Side-chain requirements for a minibinder against 30S ribosomal protein S6 alpha

The site on 30S ribosomal protein S6 alpha from flowering plants (Mesangiospermae) posed a problem of mixed chemistry. Its strands and flanking loops displayed nonpolar side chains beside acidic and basic ones, so a binder had to cover oily surface while accommodating charges that are costly to remove from water.

Target sequence: MAETLDFSSSLFEGGFGSDEDANSESVEEKEELQCPPGLRQYETMAVLRPDLTEDHRLQLTQKYEELLVAGGAMYVEVFNRGVIPLAYSIKKKNKAGETNNYLDGIYLLFTYFTKPDSINILEETLRADDDVIRSMTSKIRKRKY

Starting minibinder, 65 residues: GLEAVLRRLRRRLEREYSPETVDFFLVGVKLSESISRYVRENPGGSPEDLERIIRAFFREFIRSQ

The two are predicted to dock like this:
């Protein structure tokens, strides 16, 4: 097993005894580097149909990563939160006119920086996608810092 | 903490929005990287400040729907 003293780990802790890592909320250095001029930080959660195959889910992940990059997004990260049951079912009418009732979904979270103008295209594409049950985009602010 | 703020906020939002909409939003809050980071970075922070941040998220969520 690699010692995790490799580049990513050793750069943070090997730098100075991991006291910043121990305390690191630590995206301090990354937050400053990751706030490019003219961009804003966002999170988008997309809830996918729970019956997708793993390959199809990965294809959707790539589709939306590429859409974000095409819209000018930087520092795109994807988090698979897994299948999560919902307290309330979600009804979704597909393009064939069928209404499906979903009790859970695969939750993907995308974090990224992009221009505010690029959000509308992402949201329209998500809304039109039959494999996406619902989505939520949030703008992240540096309030109360 | 966060759960107490979310319970109180759910009751307030359900006065104006469907429970389905509010539930979806609050699940999103629980899964958010930015809110999780804020909570970790502000362990003594007031519940009022946390609620204010989450309400700002709600306004953007509603606008995007």
């Amino acid at each position: 097993m690699a010692e995790t003293l490799d580049f990513s780990s050793s750069l943070f802790e090997g730098g100075f005894g991991s006291d910043e890592d121990a305390n690191s909320e630590s995206v301090e250095e990354k937050e400053e580097l990751q706030c490019p001029p003219g961009l804003r930080q966002y999170e988008t959660m997309a809830v996918l149909r729970p019956d997708l195959t793993e390959d199809h889910r990965l294809q959707l992940t790539q589709k939306y990563e590429e859409l974000l990059v095409a819209g000018g997004a930087m520092y795109v990260e994807v988090f698979n939160r897994g299948v999560i049951p919902l307290a309330y079912s979600i009804k979704k009418k597909n393009k064939a006119g069928e209404t499906n009732n979903y009790l859970d979904g695969i939750y993907l979270l995308f974090t990224y920086f992009t221009k505010p103008d690029s959000i509308n295209i992402l949201e329209e594409t998500l809304r039109a996608d039959d494999d996406v049950i619902r989505s939520m985009t949030s703008k992240i602010r540096k309030r109360k810092y | 903490g966060l759960e107490a703020v979310l319970r109180r906020l759910r009751r307030r939002l359900e006065r104006e929005y469907s429970p389905e909409t509010v539930d979806f939003f609050l699940v999103g809050v629980k899964l958010s990287e930015s809110i999780s980071r804020y909570v970790r970075e502000n362990p003594g922070g007031s519940p009022e400040d946390l609620e204010r941040i989450i309400r700002a998220f709600f306004r953007e969520f509603i606008r995007s729907q």

The starting design met the target mainly through its second, third and fourth helices. Each candidate carried one substitution and was compared with the parent sequence, meaning the best design up to that point. All structures were computed, so every effect on binding described here is a prediction, not a measurement.

1. Changing E to R at position 20, in the binder's second helix, was predicted to weaken binding. The glutamate had rested against target Y88, and arginine kept that contact while adding a hydrogen bond to the backbone of target S89. These contacts did not explain the loss, although the reversal of charge may have contributed.

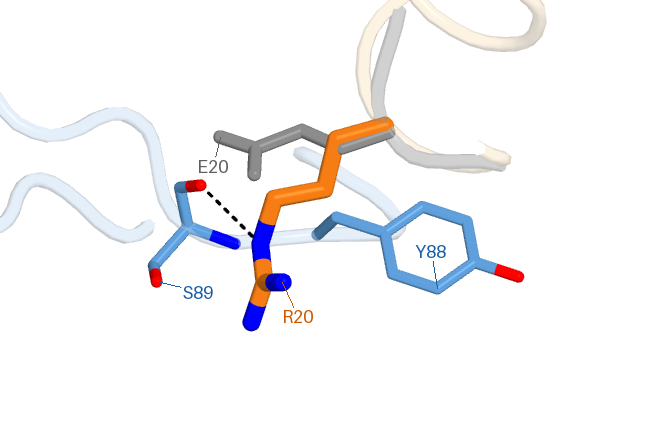
E to R at position 20 beside target Y88 and S89, with the old binder overlaid on the new pose, the old side chain in gray, the new one in orange and target residues in blue. Throughout, dashed lines are the polar contacts of just the one model drawn; only those that persist from model to model count as bonds in the text.

2. With E to W at position 20, the modelled interaction got much weaker. The parent's glutamate lay against target Y88, but this candidate could not be placed reliably on the target. The rigid indole ring may have been too bulky for the space beside that loop.

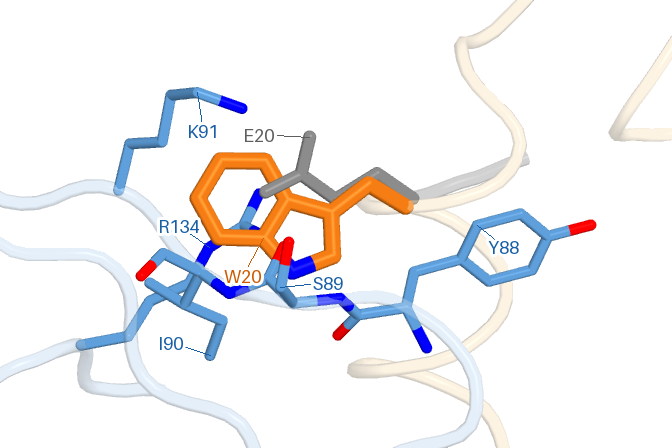
E to W at position 20, overlaid on the parent's pose, with target Y88, S89, I90, K91 and R134.

3. The substitution S to W at position 34, in the third helix, greatly weakened predicted binding. Serine had fitted against target I140 while its backbone formed a hydrogen bond with target E43. No dependable binding geometry emerged with tryptophan, suggesting that so close an approach of the main chain left little room for a large ring.

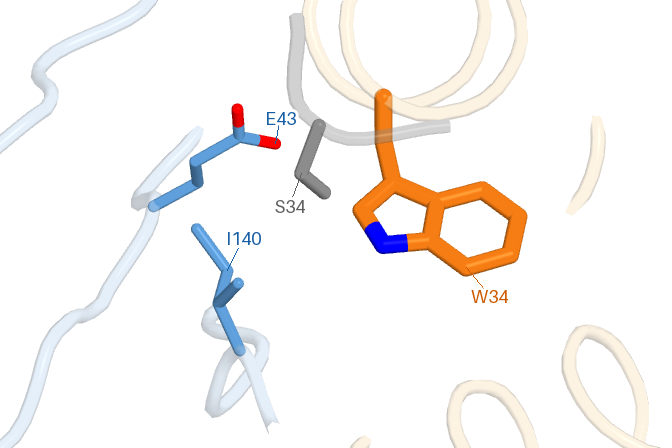
S to W at position 34, overlaid on the parent's pose, with target E43 and I140.

4. The modelled interaction got stronger with T to D at position 21, in the second helix. Threonine's hydrogen bond to target R134 gave way to a salt bridge, and the binder shifted on the target. A carboxylate probably complemented the positive guanidinium group better than a neutral hydroxyl had. This candidate became the parent sequence.

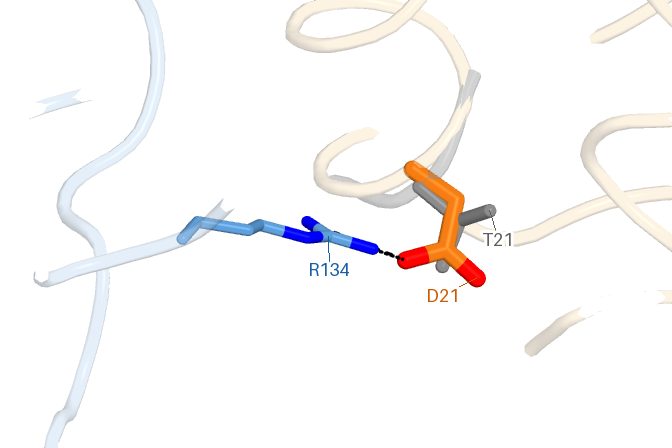
T to D at position 21, shown with target R134.

5. Near the start of the second helix, P to W at position 19 was predicted to weaken binding. Both residues lay against target Y88, so the larger ring found no new partner, and the binder moved. The contacts offered no clear cause, though proline's constrained backbone may have helped to position the helix.

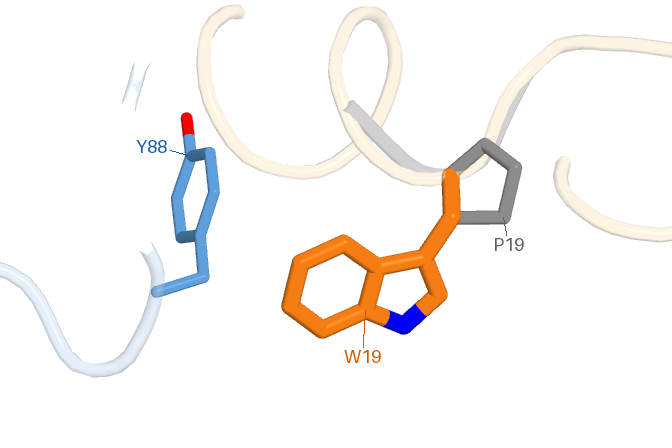
P to W at position 19 beside target Y88, with the old binder overlaid on the new pose.

6. The candidate with D to M at position 21 had a weaker modelled interaction, so D21 was retained. Methionine only grazed target R134, with which aspartate had formed a salt bridge. As the binder shifted, its E20 paired with that arginine instead, but binder E33 lost contact with target T111 and binder F57 with target I140. Together with the threonine comparison, this suggested that position 21 was best served by a negative charge.

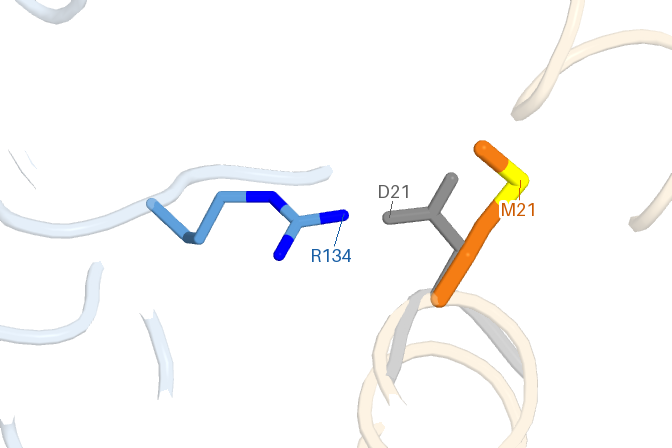
D to M at position 21 beside target R134, with the old binder overlaid on the new pose.

7. In the fourth helix, I to D at position 53 weakened predicted binding. Isoleucine's packing against target Y145 was exchanged for a salt bridge to target R143, the binder repositioned, and its S34 gained a hydrogen bond to target E43. The new polar contacts apparently did not repay the loss of nonpolar packing and the cost of stripping water from a carboxylate.

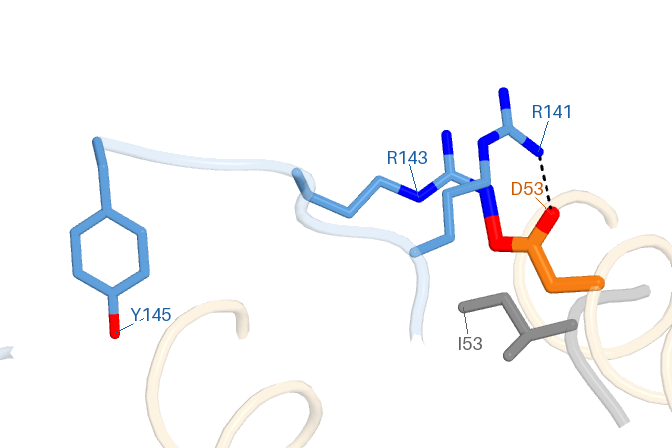
I to D at position 53, shown with target R141, R143 and Y145.

8. The substitution F to R at position 57, also in the fourth helix, was predicted to strengthen binding. Phenylalanine had lain against target S138 and I140. Arginine kept the S138 contact and formed a salt bridge with target E43, which also gained a hydrogen bond from binder S34. Arginine probably suited this spot because its long stem preserved some packing while its charged tip reached the acid. This candidate, carrying D21 and R57, became the parent sequence.

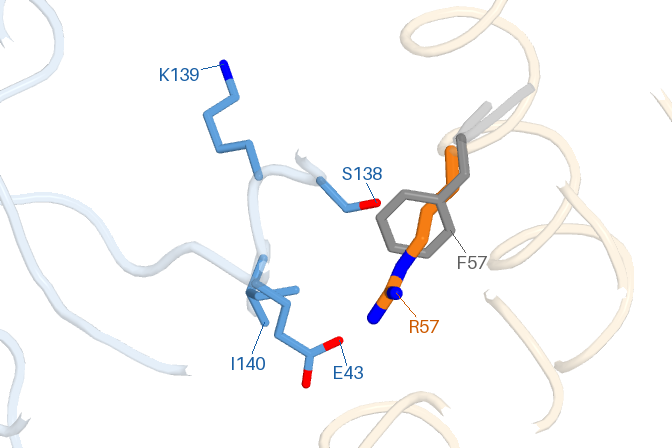
F to R at position 57, shown with target E43, S138, K139 and I140.

9. Predicted binding was essentially unchanged by R to N at position 37, in the third helix. Arginine had leaned against target E32, in a loop, whereas the shorter asparagine made no consistent contact with the target. The original contact therefore seemed to contribute little, and the parent sequence was kept.

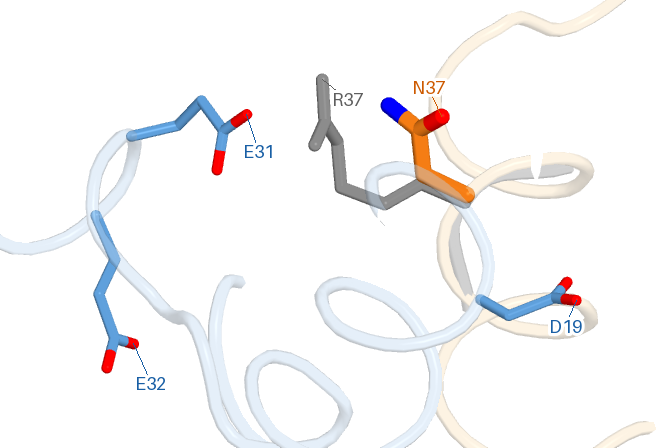
R to N at position 37, shown with target D19, E31 and E32.

10. With S to E at position 32, in the loop between the second and third helices, the modelled interaction got weaker. Serine had formed a hydrogen bond with target E43. The new glutamate bonded to target S138 instead and put a negative charge next to E43, which lost its salt bridge to binder R57 and a hydrogen bond from binder S34. Repulsion between the acids probably disrupted the surrounding polar network.

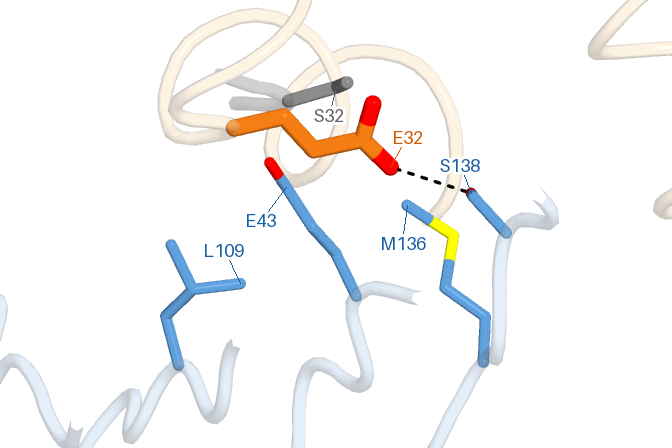
S to E at position 32, shown with target E43, L109, M136 and S138.

11. At the start of the third helix, E to I at position 33 was predicted to weaken binding severely. Glutamate had packed against target F79, L109 and T111, formed a salt bridge with target R81, and bonded through its backbone to target E43. The isoleucine candidate had no reliable placement. A branched hydrocarbon could not pair with the arginine and presumably also fitted less well than the slender glutamate, despite the nonpolar neighbours.

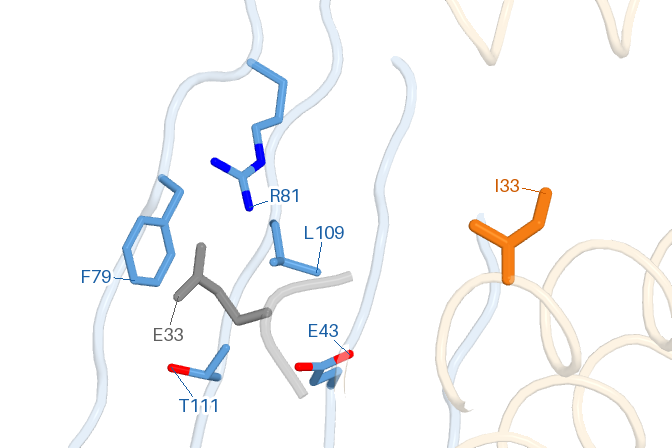
E to I at position 33, overlaid on the parent's pose, with target E43, F79, R81, L109 and T111.

12. Changing G to M at position 28, in the second helix, made the modelled interaction weaker. Glycine had only brushed target M45 and M136, while methionine packed against both and the binder shifted. The absence of a side chain may have let the helix sit close to the target's strands, so that filling the gap disturbed the wider fit.

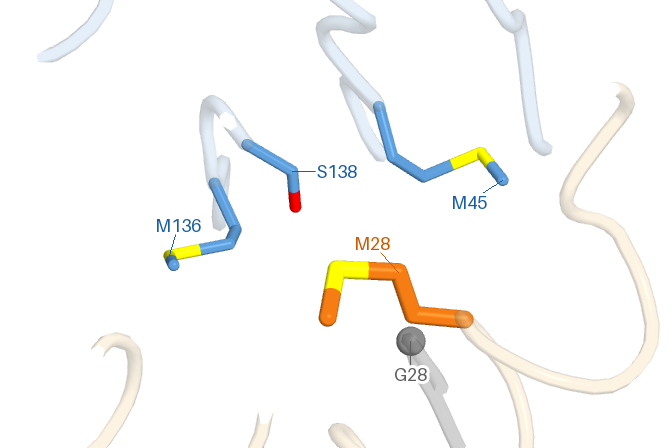
G to M at position 28, shown with target M45, M136 and S138.

13. The substitution E to A at position 41, in the third helix, left predicted binding about the same and was not carried forward. The glutamate had sat near the similarly charged target E32, and alanine had no lasting contact with the target. Any repulsion relieved was probably small, perhaps because water screened the charges or the target loop could move away.

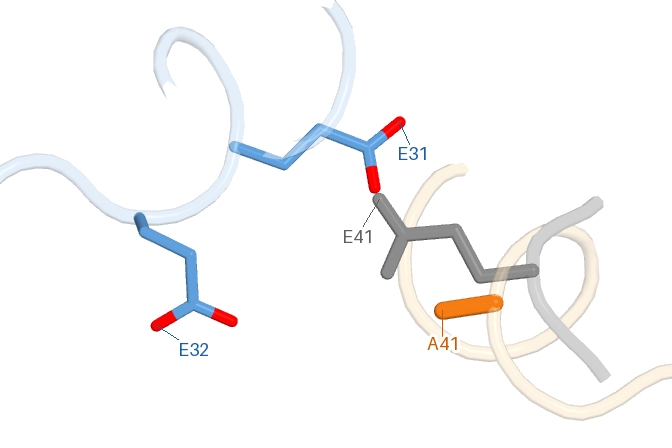
E to A at position 41, shown with target E31 and E32.

14. The modelled interaction held steady with L to W at position 31, at the end of the second helix. Leucine had nestled among target M45, R81, I84 and Y107. Tryptophan kept the packing against R81 and I84, along with the backbone hydrogen bond to R81, but lost the other contacts. Its broader surface may have made up the difference. Leucine remained in the parent sequence.

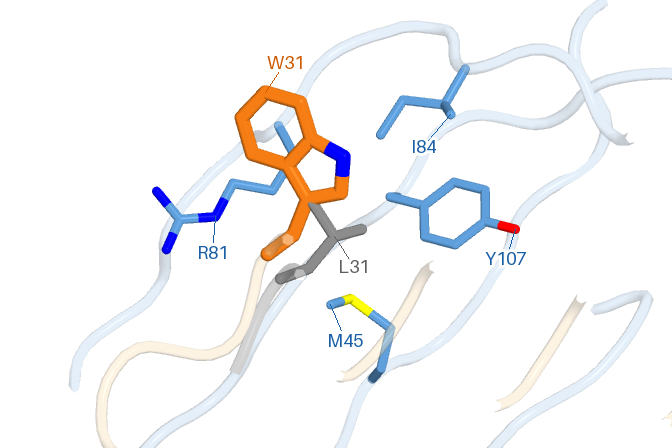
L to W at position 31, shown with target M45, R81, I84 and Y107.

15. The candidate with S to N at position 34 was predicted to bind about as well as the parent sequence and did not replace it. Asparagine preserved the backbone hydrogen bond to target E43 and the contact with target I140, but not serine's side-chain bond to E43. The binder shifted, and its R57 gained a hydrogen bond to target S138. This position thus appeared to accept a modest polar residue, though not the bulk of tryptophan.

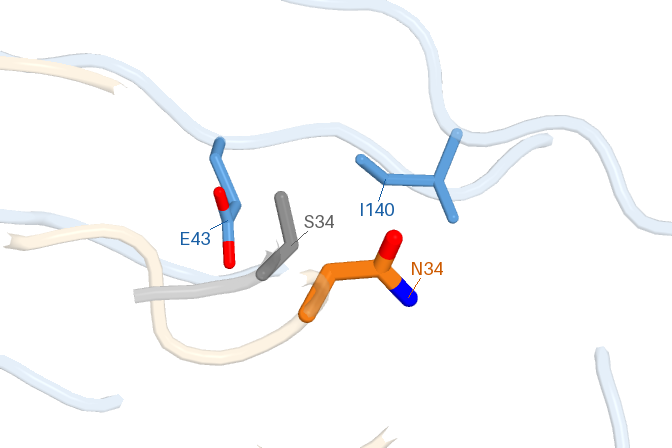
S to N at position 34, shown with target E43 and I140.

16. In the second helix, F to D at position 24 made the modelled interaction far weaker. The phenyl ring had covered target V47, R134, S135 and M136. Aspartate contacted only R134, forming a salt bridge while binder D21 lost its own to that residue. The candidate thus appeared to sacrifice a broad patch of packing merely to relocate an existing charge pair.

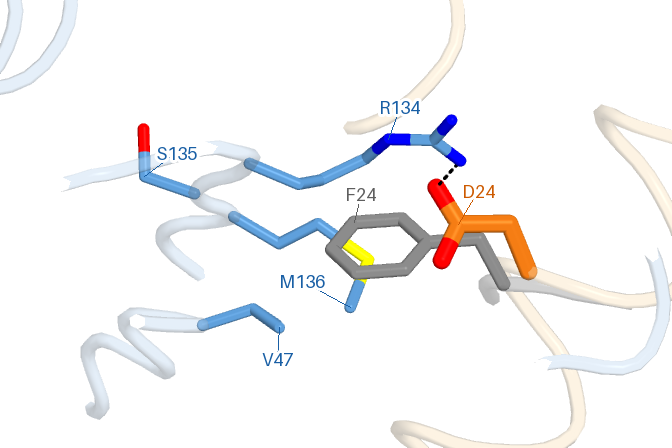
F to D at position 24, shown with target V47, R134, S135 and M136.

17. Changing E to L at position 14, in the first helix, had no appreciable effect on predicted binding. Glutamate had only skimmed target Y88, and leucine made no persistent contact, consistent with a position at the margin of the interface. Binder E20 gained a backbone hydrogen bond to target R134 without evident benefit, and the parent sequence was kept.

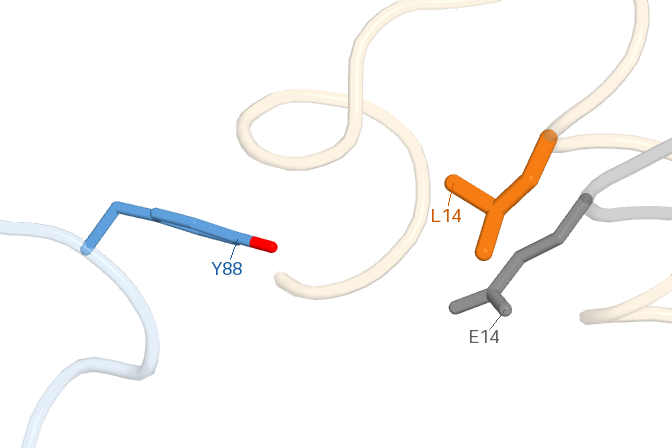
E to L at position 14, shown with target Y88.

The best design overall was candidate 8, which combined T to D at position 21 with F to R at position 57. Its predicted binding was much stronger than that of the starting design, and its interface was modelled with confidence.

Final sequence: GLEAVLRRLRRRLEREYSPEDVDFFLVGVKLSESISRYVRENPGGSPEDLERIIRARFREFIRSQ

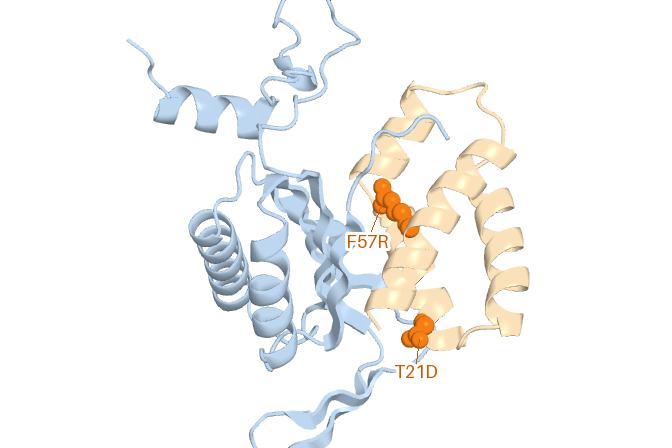
The whole final complex, with the target in pale blue, the binder in pale orange and the substituted binder side chains D21 and R57 as orange spheres.

Taken together, the predictions favored a binder that preserved nonpolar packing and placed complementary charges around it. In the second helix, they favored the aromatic F24 over target V47 and M136, with an acid at position 21 facing target R134. Position 31 accepted either leucine or tryptophan as a hydrophobic partner for target I84, and binder P19 and E20 were preferred to the replacements tried beside target Y88. In the third helix, glutamate at position 33 supplied both packing and a charge partner for target R81. Target E43 was best matched by serine at binder position 32, a compact polar residue at 34 and arginine at 57, whereas binder positions 14, 37 and 41 were indifferent to the substitutions tested.

The predictions argued against tryptophan at binder positions 19, 20 and 34, arginine at 20, added bulk at 28, an acid at 32 and a branched hydrocarbon at 33. They also disfavored trading the nonpolar side chains at 24 and 53 for aspartate, even though each trade produced a salt bridge. New charge pairs were favored where they upgraded an existing polar contact or kept part of the packing they replaced.